Side-chain preferences of a nanobody against an Anaerolineales response regulator

The target, a response regulator from Anaerolineales or possibly one domain of it, has the sequence: MSLNTQSTILIVEDDPVIRGIIELNLVDEGYDVLSAEDGLEGVRAATEKQPGIILMDMRLPNITGWEATRRLKARRETSSIPIIALTAQSTSKDLRRCFDAGCDAFMTKPIQFAQLFTKIEMLLNRSANLIE

The starting nanobody has the sequence: EVQLVESGGGLVQPGGSLRLSCAASGRTSSISQVGWFRQAPGQEREFVALIEIGGGSTDYSDSAKGRFTISRDNAKNTVYLQMNSLKPEDTGVYFCAAYVDILEDTFYWGQGTQVTVSS

A model of the two together, with the target as the first chain:
């Protein structure tokens, strides 16, 4: 059985409760889900599995989600994968960090899942329409 | 959707100047910030300058302060980066990026324009 990589979402989140809640909601919405528990594992999983989109918690052990995002955006094989940053707040400092890291979107916690689904679909559609 | 097109790059000698343009089209009324970033081959993307559309507030990287100026032309939906006193280390592909708030919280990135500083 092969995964439809267009609909595969990688969740990078170290808190197992939060990760489980996100996974359950995404699966219920019909997405295939992969998980990583820290930033280094997230970078490796994105490289190996080539998900259609990544949800990246920015506070992660080992390397931060900001650093993980920066690494993924610096490499050709992963730079085109949309990344949604999950942040605790939407301050101007966090917004600038999203710019600097190369994020495609952000969402503040607590996650409003209806809004998350809309954002995922917007980014997946943006990727499908890209002409190289 | 928003599209961003950069222009104005080219080859210039050290000490020279270039003015980059970032023209926005589409649903531009929700753009709240525009920034310039650059990437040299084999390196990570680097922040250069940012302008807040509503208030006009600007911010610059340490390497850009005093040499580069970000500005905008509201009538043309265009943001500029005036680059003076250019150095070889300024060489790279320059991208503009726009943040769209109001129900989106998304970023749009241009395709980039090449700047080469060499004698």
């Amino acid at each position: 059985m092969s995964l439809n990589t267009q609909s595969t979402i990688l969740i990078v989140e170290d808190d197992p409760v939060i990760r489980g809640i996100i996974e359950l909601n995404l699966v219920d919405e019909g997405y295939d889900v992969l998980s990583a528990e820290d930033g280094l594992e997230g970078v490796r999983a994105a490289t190996e599995k080539q998900p259609g989109i990544i949800l990246m918690d920015m506070r992660l052990p080992n390397i931060t989600g900001w650093e993980a995002t920066r690494r993924l955006k610096a490499r050709r094989e992963t730079s085109s994968i949309p990344i949604i940053a999950l942040t605790a707040q939407s301050t101007s400092k966090d917004l600038r960090r999203c710019f600097d890291a190369g994020c495609d979107a952000f969402m503040t916690k607590p996650i409003q899942f209806a809004q998350l689904f809309t954002k995922i679909e917007m980014l997946l559609n943006r990727s499908a329409n890209l002409i190289e | 959707e928003v599209q961003l097109v950069e222009s104005g790059g080219g080859l210039v000698q050290p000490g020279g100047s270039l003015r980059l343009s970032c023209a926005a089209s589409g649903r531009t009324s929700s753009i709240s910030q525009v920034g310039w970033f650059r990437q040299a081959p084999g390196q990570e993307r680097e922040f250069v300058a940012l302008i807040e559309i509503g208030g006009g507030s600007t911010d610059y990287s340490d390497s850009a302060k005093g040499r580069f100026t970000i500005s905008r032309d509201n009538a043309k939906n265009t943001v500029y980066l005036q680059m003076n006193s250019l150095k070889p280390e300024d060489t790279g592909v320059y991208f503009c990026a726009a943040y769209v708030d109001i129900l989106e919280d998304t970023f749009y990135w241009g395709q980039g324009t090449q700047v080469t500083v060499s004698s």

The site spans the target helix carrying L95, R96, C98 and F99, the loop G102 to D104, the strand at A105 and F106, and the helix carrying K119, M122, L123 and R126. The nanobody's CDR3 pairs with the loop and strand through backbone hydrogen bonds, while CDR and framework side chains gather around target F99. Numbering is sequential along each chain, without an antibody scheme. All structures and outcomes here are computed, not measured. Each mutant is built on the best design so far, called the baseline.

Judged against the starting baseline, L50I+Y108A confers diminished predicted binding. Beforehand, binder L50 in CDR2 rests on target F99, and binder Y108 in CDR3 lies against target R126 and hydrogen bonds to it. The mutant cannot be placed reliably. Alanine is too short to reproduce the tyrosine's contacts, but the two mutations cannot be separated.

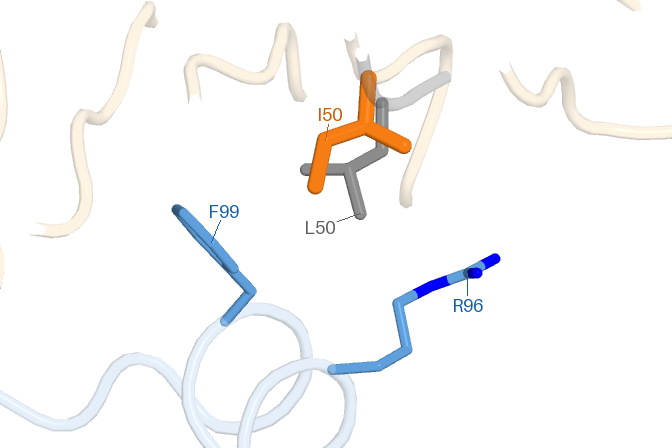
Binder L50I beside target R96 and F99, with the old side chain gray, the new one orange and target residues blue. Throughout, dashed lines are the polar contacts of just the one model drawn; the text goes by what most predictions agree on, which may be fewer bonds.

With F107Y, predicted binding goes down sharply. Binder F107 in CDR3 sits among target L95, C98, F99 and C103 to F106, and its backbone hydrogen bonds to target D104 and R126. No dependable complex emerges with tyrosine, so the added hydroxyl may be hard to accommodate in this sequence background.

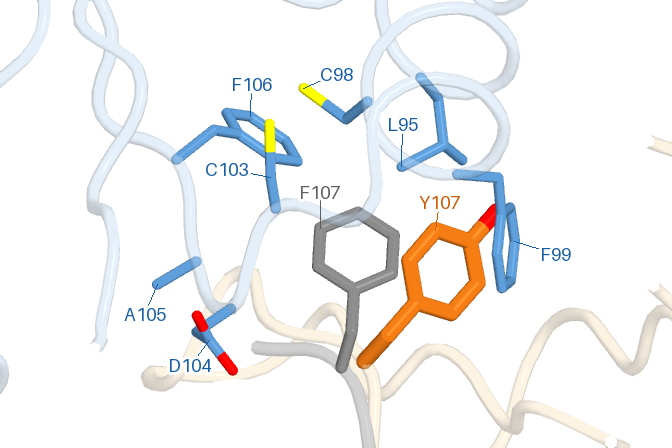
Binder F107Y, overlaid on the earlier pose, with target L95, C98, F99 and C103 to F106.

Set against the baseline, the T106M mutant is predicted to be the superior binder. The CDR3 threonine touches target A105, whereas methionine reaches target M122 and L123. A long, flexible, nonpolar side chain plausibly suits this hydrophobic helix surface well enough to offset the loss of the hydrogen bond between binder Y108 and target R126. T106M is carried forward.

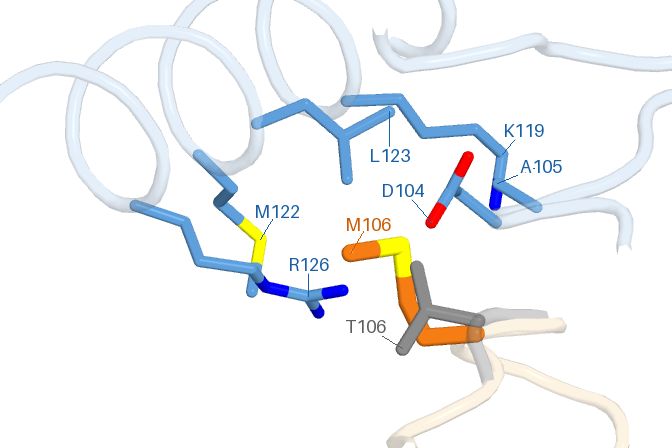
Binder T106M with target D104, A105, K119, M122, L123 and R126.

Judged against this baseline, A97G+D105N in CDR3 confers improved predicted binding, and both mutations are kept. Binder G97 gives up most of alanine's contact with target F99, N105 retains aspartate's packing and backbone pairing with target F106, and binder F37 gains contact with target D100. Removing a methyl group may let the surfaces settle together, or removing a charge may ease burial, but neither effect is isolated.

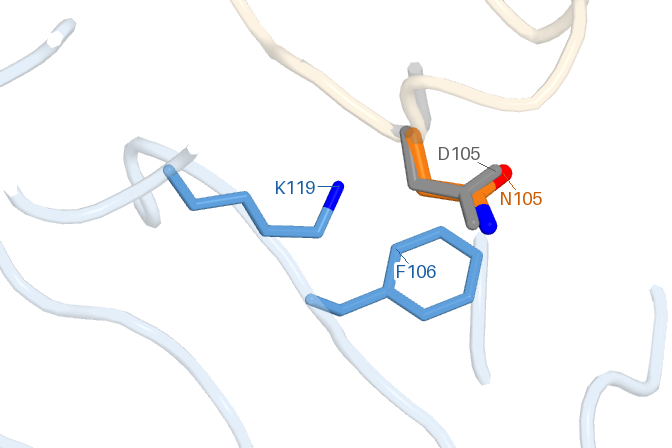
Binder D105N with target F106 and K119.

With A98L, modelled binding stays put. This CDR3 residue only grazes target F99 as either alanine or leucine, so the extra bulk apparently adds nothing to the interface. The baseline retains A98.

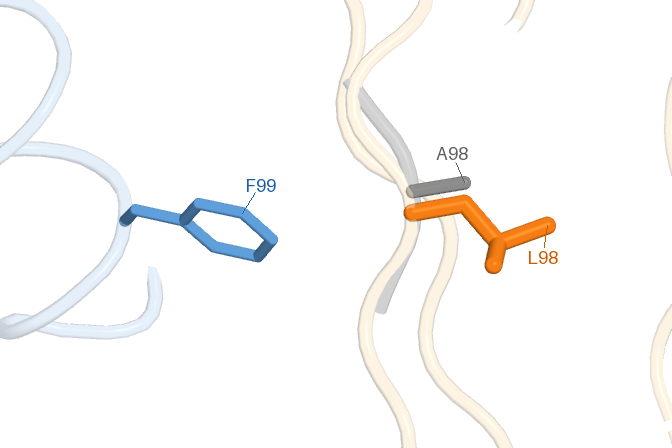
Binder A98L with target F99.

The F107V mutant is set against the baseline, and its predicted binding is far inferior. Valine preserves the backbone hydrogen bonds and still touches target F99 and D104, but loses target L95, C98, C103, A105 and F106. Elsewhere, binder Q39 gains a hydrogen bond to the backbone of target K73, and binder F37 leaves target D100. Backbone pairing seems unable to compensate for an underfilled pocket.

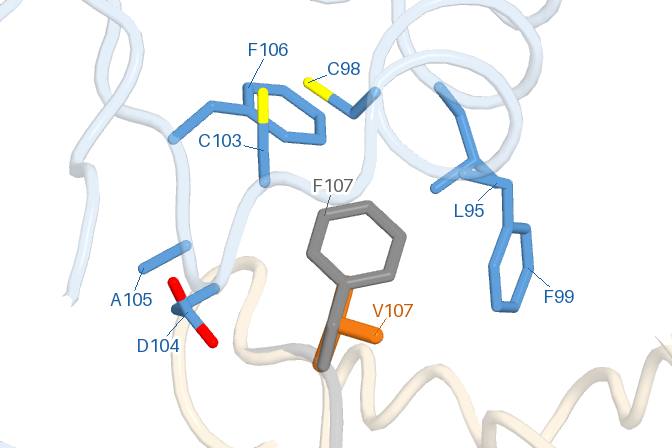
Binder F107V with target L95, C98, F99 and C103 to F106.

Relative to the baseline, Y108M confers essentially no change in predicted binding and is not adopted. Methionine lies against target R126 just as tyrosine does. With the tyrosine's hydrogen bond already gone, another sizeable neutral side chain appears to serve equally well.

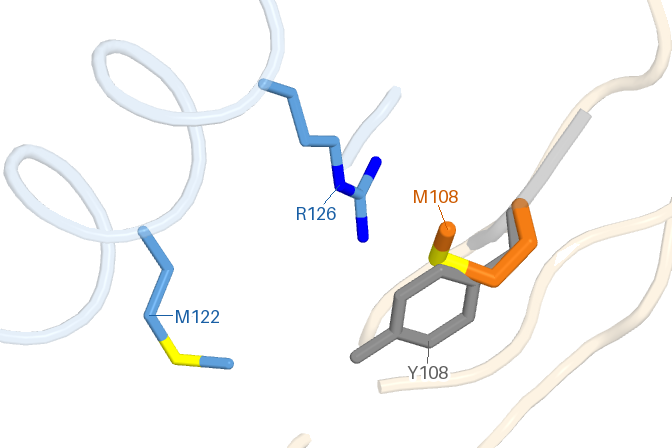
Binder Y108M with target M122 and R126.

With G55S+F107Y, predicted binding goes up, and both mutations enter the baseline. Binder position 55 in CDR2 makes no persistent target contact before or after. Binder Y107 keeps the backbone bonds and most of the ring's packing, and now hydrogen bonds to the backbone of target L95, giving the hydroxyl a partner. Yet F107Y alone is strongly disfavored in the starting design. The intervening mutations may have made room for it, perhaps A97G beside target F99, or G55S may act indirectly. The comparison cannot distinguish these explanations.

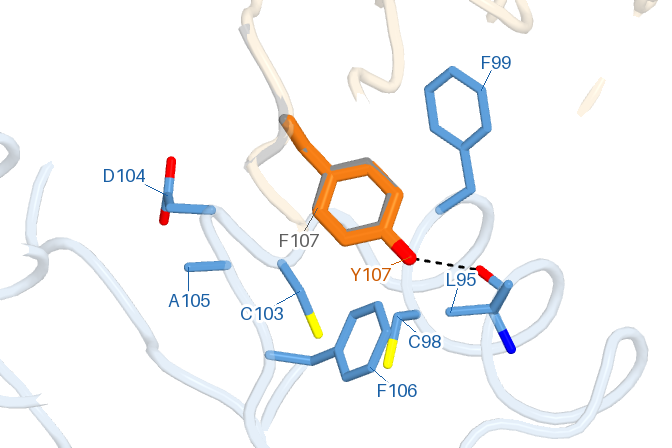
Binder F107Y amid target L95, C98, F99 and C103 to F106.

Compared with the new baseline, the A98T+Y99H mutant has inferior predicted binding. Binder T98 remains at the margin of target F99. Binder Y99 in CDR3 spans target L95, F99 and F106, whereas histidine reaches only L95, although binder Q33 picks up contact with target F99. The smaller, more polar ring is the likelier cause, though a contribution from threonine cannot be excluded.

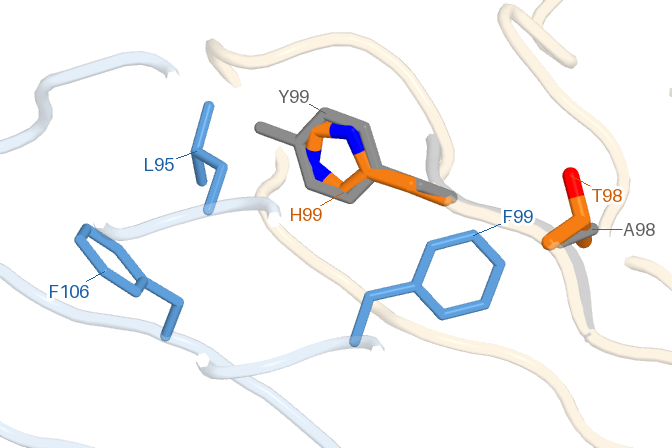
Binder A98T+Y99H with target L95, F99 and F106.

Judged against the baseline, Y108R confers diminished computed binding. Arginine still lies along target R126, but brings a positive charge close to another. Binder Y99 also loses contact with target F99 and F106, while binder E1 comes to touch target R126. Since neutral methionine is tolerated here, repulsion is a reasonable explanation.

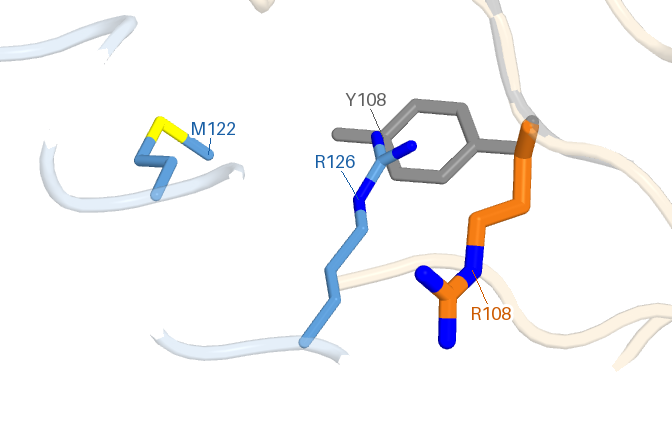
Binder Y108R with target M122 and R126.

With N105T, predicted binding rises, and the mutation is retained. Threonine keeps the backbone pairing with target F106 but shifts its packing from that residue to target L95. Binder D101 gains a hydrogen bond to target S92, binder L103 meets target S90, and binder E1 meets target M122, while binder Y99 releases target L95 and F106. Threonine's branched side chain favors extended backbones and offers a methyl group, which may reseat the loop more favorably.

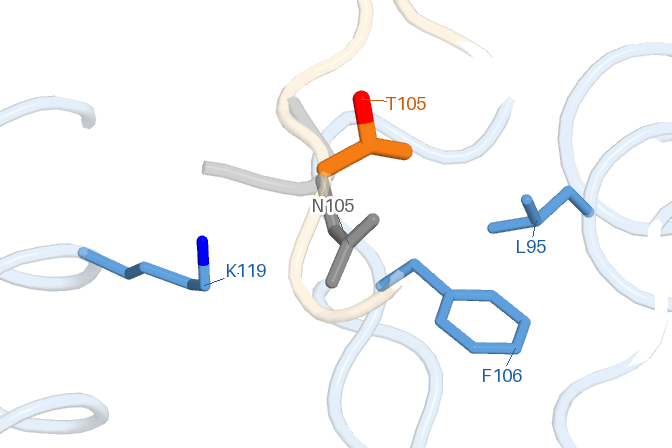
Binder N105T with target L95, F106 and K119.

The G97I mutant is set against this baseline, and its modelled binding proves far inferior. Binder G97 scarcely contacts target F99, and the isoleucine mutant has no reliable placement. A bulky, branched side chain probably intrudes on space needed by the target's ring.

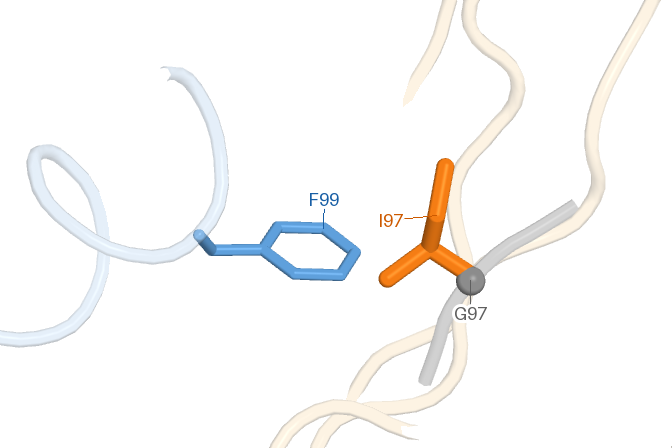
Binder G97I, overlaid on the earlier pose, with target F99.

Against the same baseline, G97E+I102P confers greatly diminished predicted binding. In CDR3, G97 and I102 only brush target F99 and L95, respectively, and the mutant's contacts cannot be assigned. Glutamate could force bulk and charge into a nonpolar space, and proline could distort the loop. Either or both may be responsible.

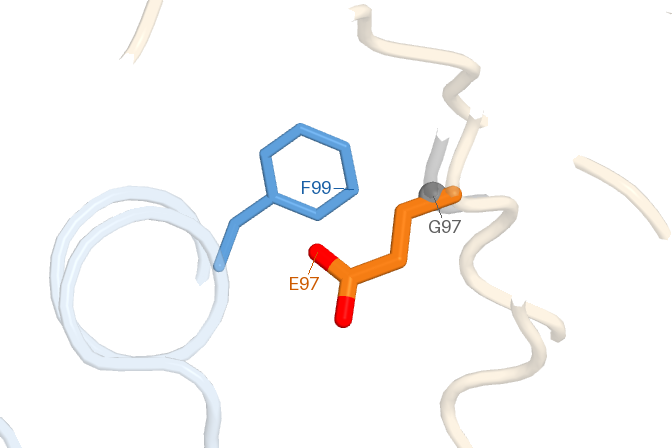
Binder G97E with target F99.

With L50I+Y107H, predicted binding falls steeply. Binder L50 rests on target R96 and F99, and binder Y107 fills its pocket while bonding to the backbone of target L95. The mutant yields no trustworthy complex. Histidine may be too small and polar for the pocket, but L50I, which appears only in disfavored pairs, may share the blame.

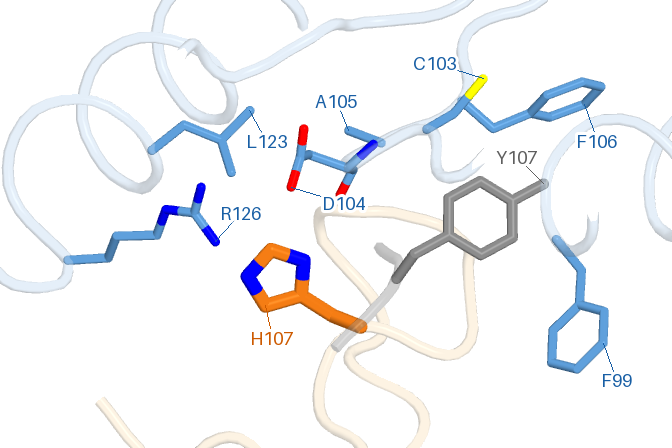
Binder Y107H with target F99, C103 to F106, L123 and R126.

Set against the baseline, the G35V mutant is predicted to bind far less well. Binder G35 in CDR1 makes only glancing contact with target F99, and the valine mutant cannot be positioned with confidence. As at binder position 97, glycine's value may lie in the room it leaves.

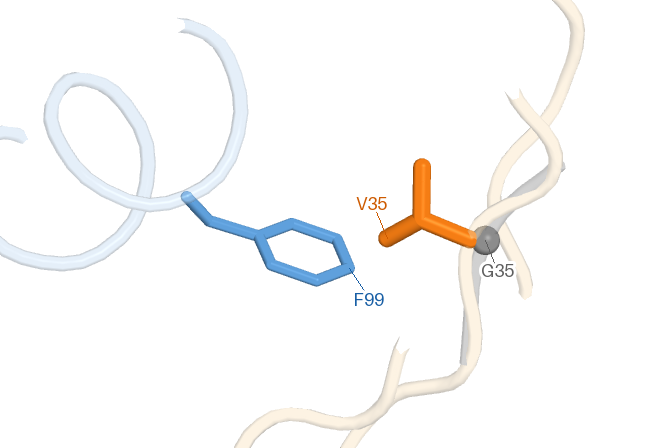
Binder G35V, overlaid on the earlier pose, with target F99.

The best design overall is the baseline established by N105T, which differs from the start by G55S+A97G+D105T+T106M+F107Y. Its interface is modelled with confidence, and its predicted binding far exceeds that of the starting nanobody. Its sequence is: EVQLVESGGGLVQPGGSLRLSCAASGRTSSISQVGWFRQAPGQEREFVALIEIGSGSTDYSDSAKGRFTISRDNAKNTVYLQMNSLKPEDTGVYFCGAYVDILETMYYWGQGTQVTVSS

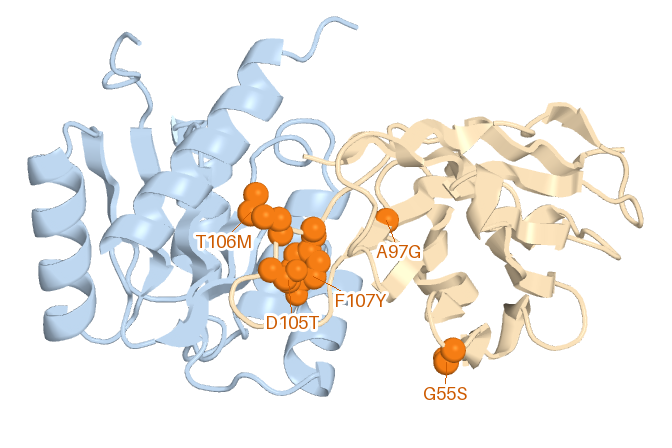
The final complex, with the target pale blue, the binder pale orange and side chains that differ from the start as orange spheres.

The predictions favor a binder that surrounds target F99 with hydrophobic side chains, here F37, L50, Y99, Y107 and W109, while glycines at 35 and 97 appear to leave it space. Binder position 107 calls for a large aromatic ring, with tyrosine favored only in the later background, where it reaches the backbone of target L95. CDR3 should keep its backbone pairing with target D104 and F106, with threonine at binder 105 and a long nonpolar side chain at binder 106 reaching target M122 and L123. Binder 108 accepts tyrosine or methionine, and binder 98 alanine or leucine. Salt bridges from binder D59, E44 and E1 to target R96, R70 and R126, respectively, complete the modelled interface, though their value is untested. The predictions disfavor bulk at binder 35 or 97, a small side chain at 107 and positive charge at 108. Less certainly, because each comes with a second mutation, they also disfavor histidine at binder 99 or 107, isoleucine at 50 and alanine at 108.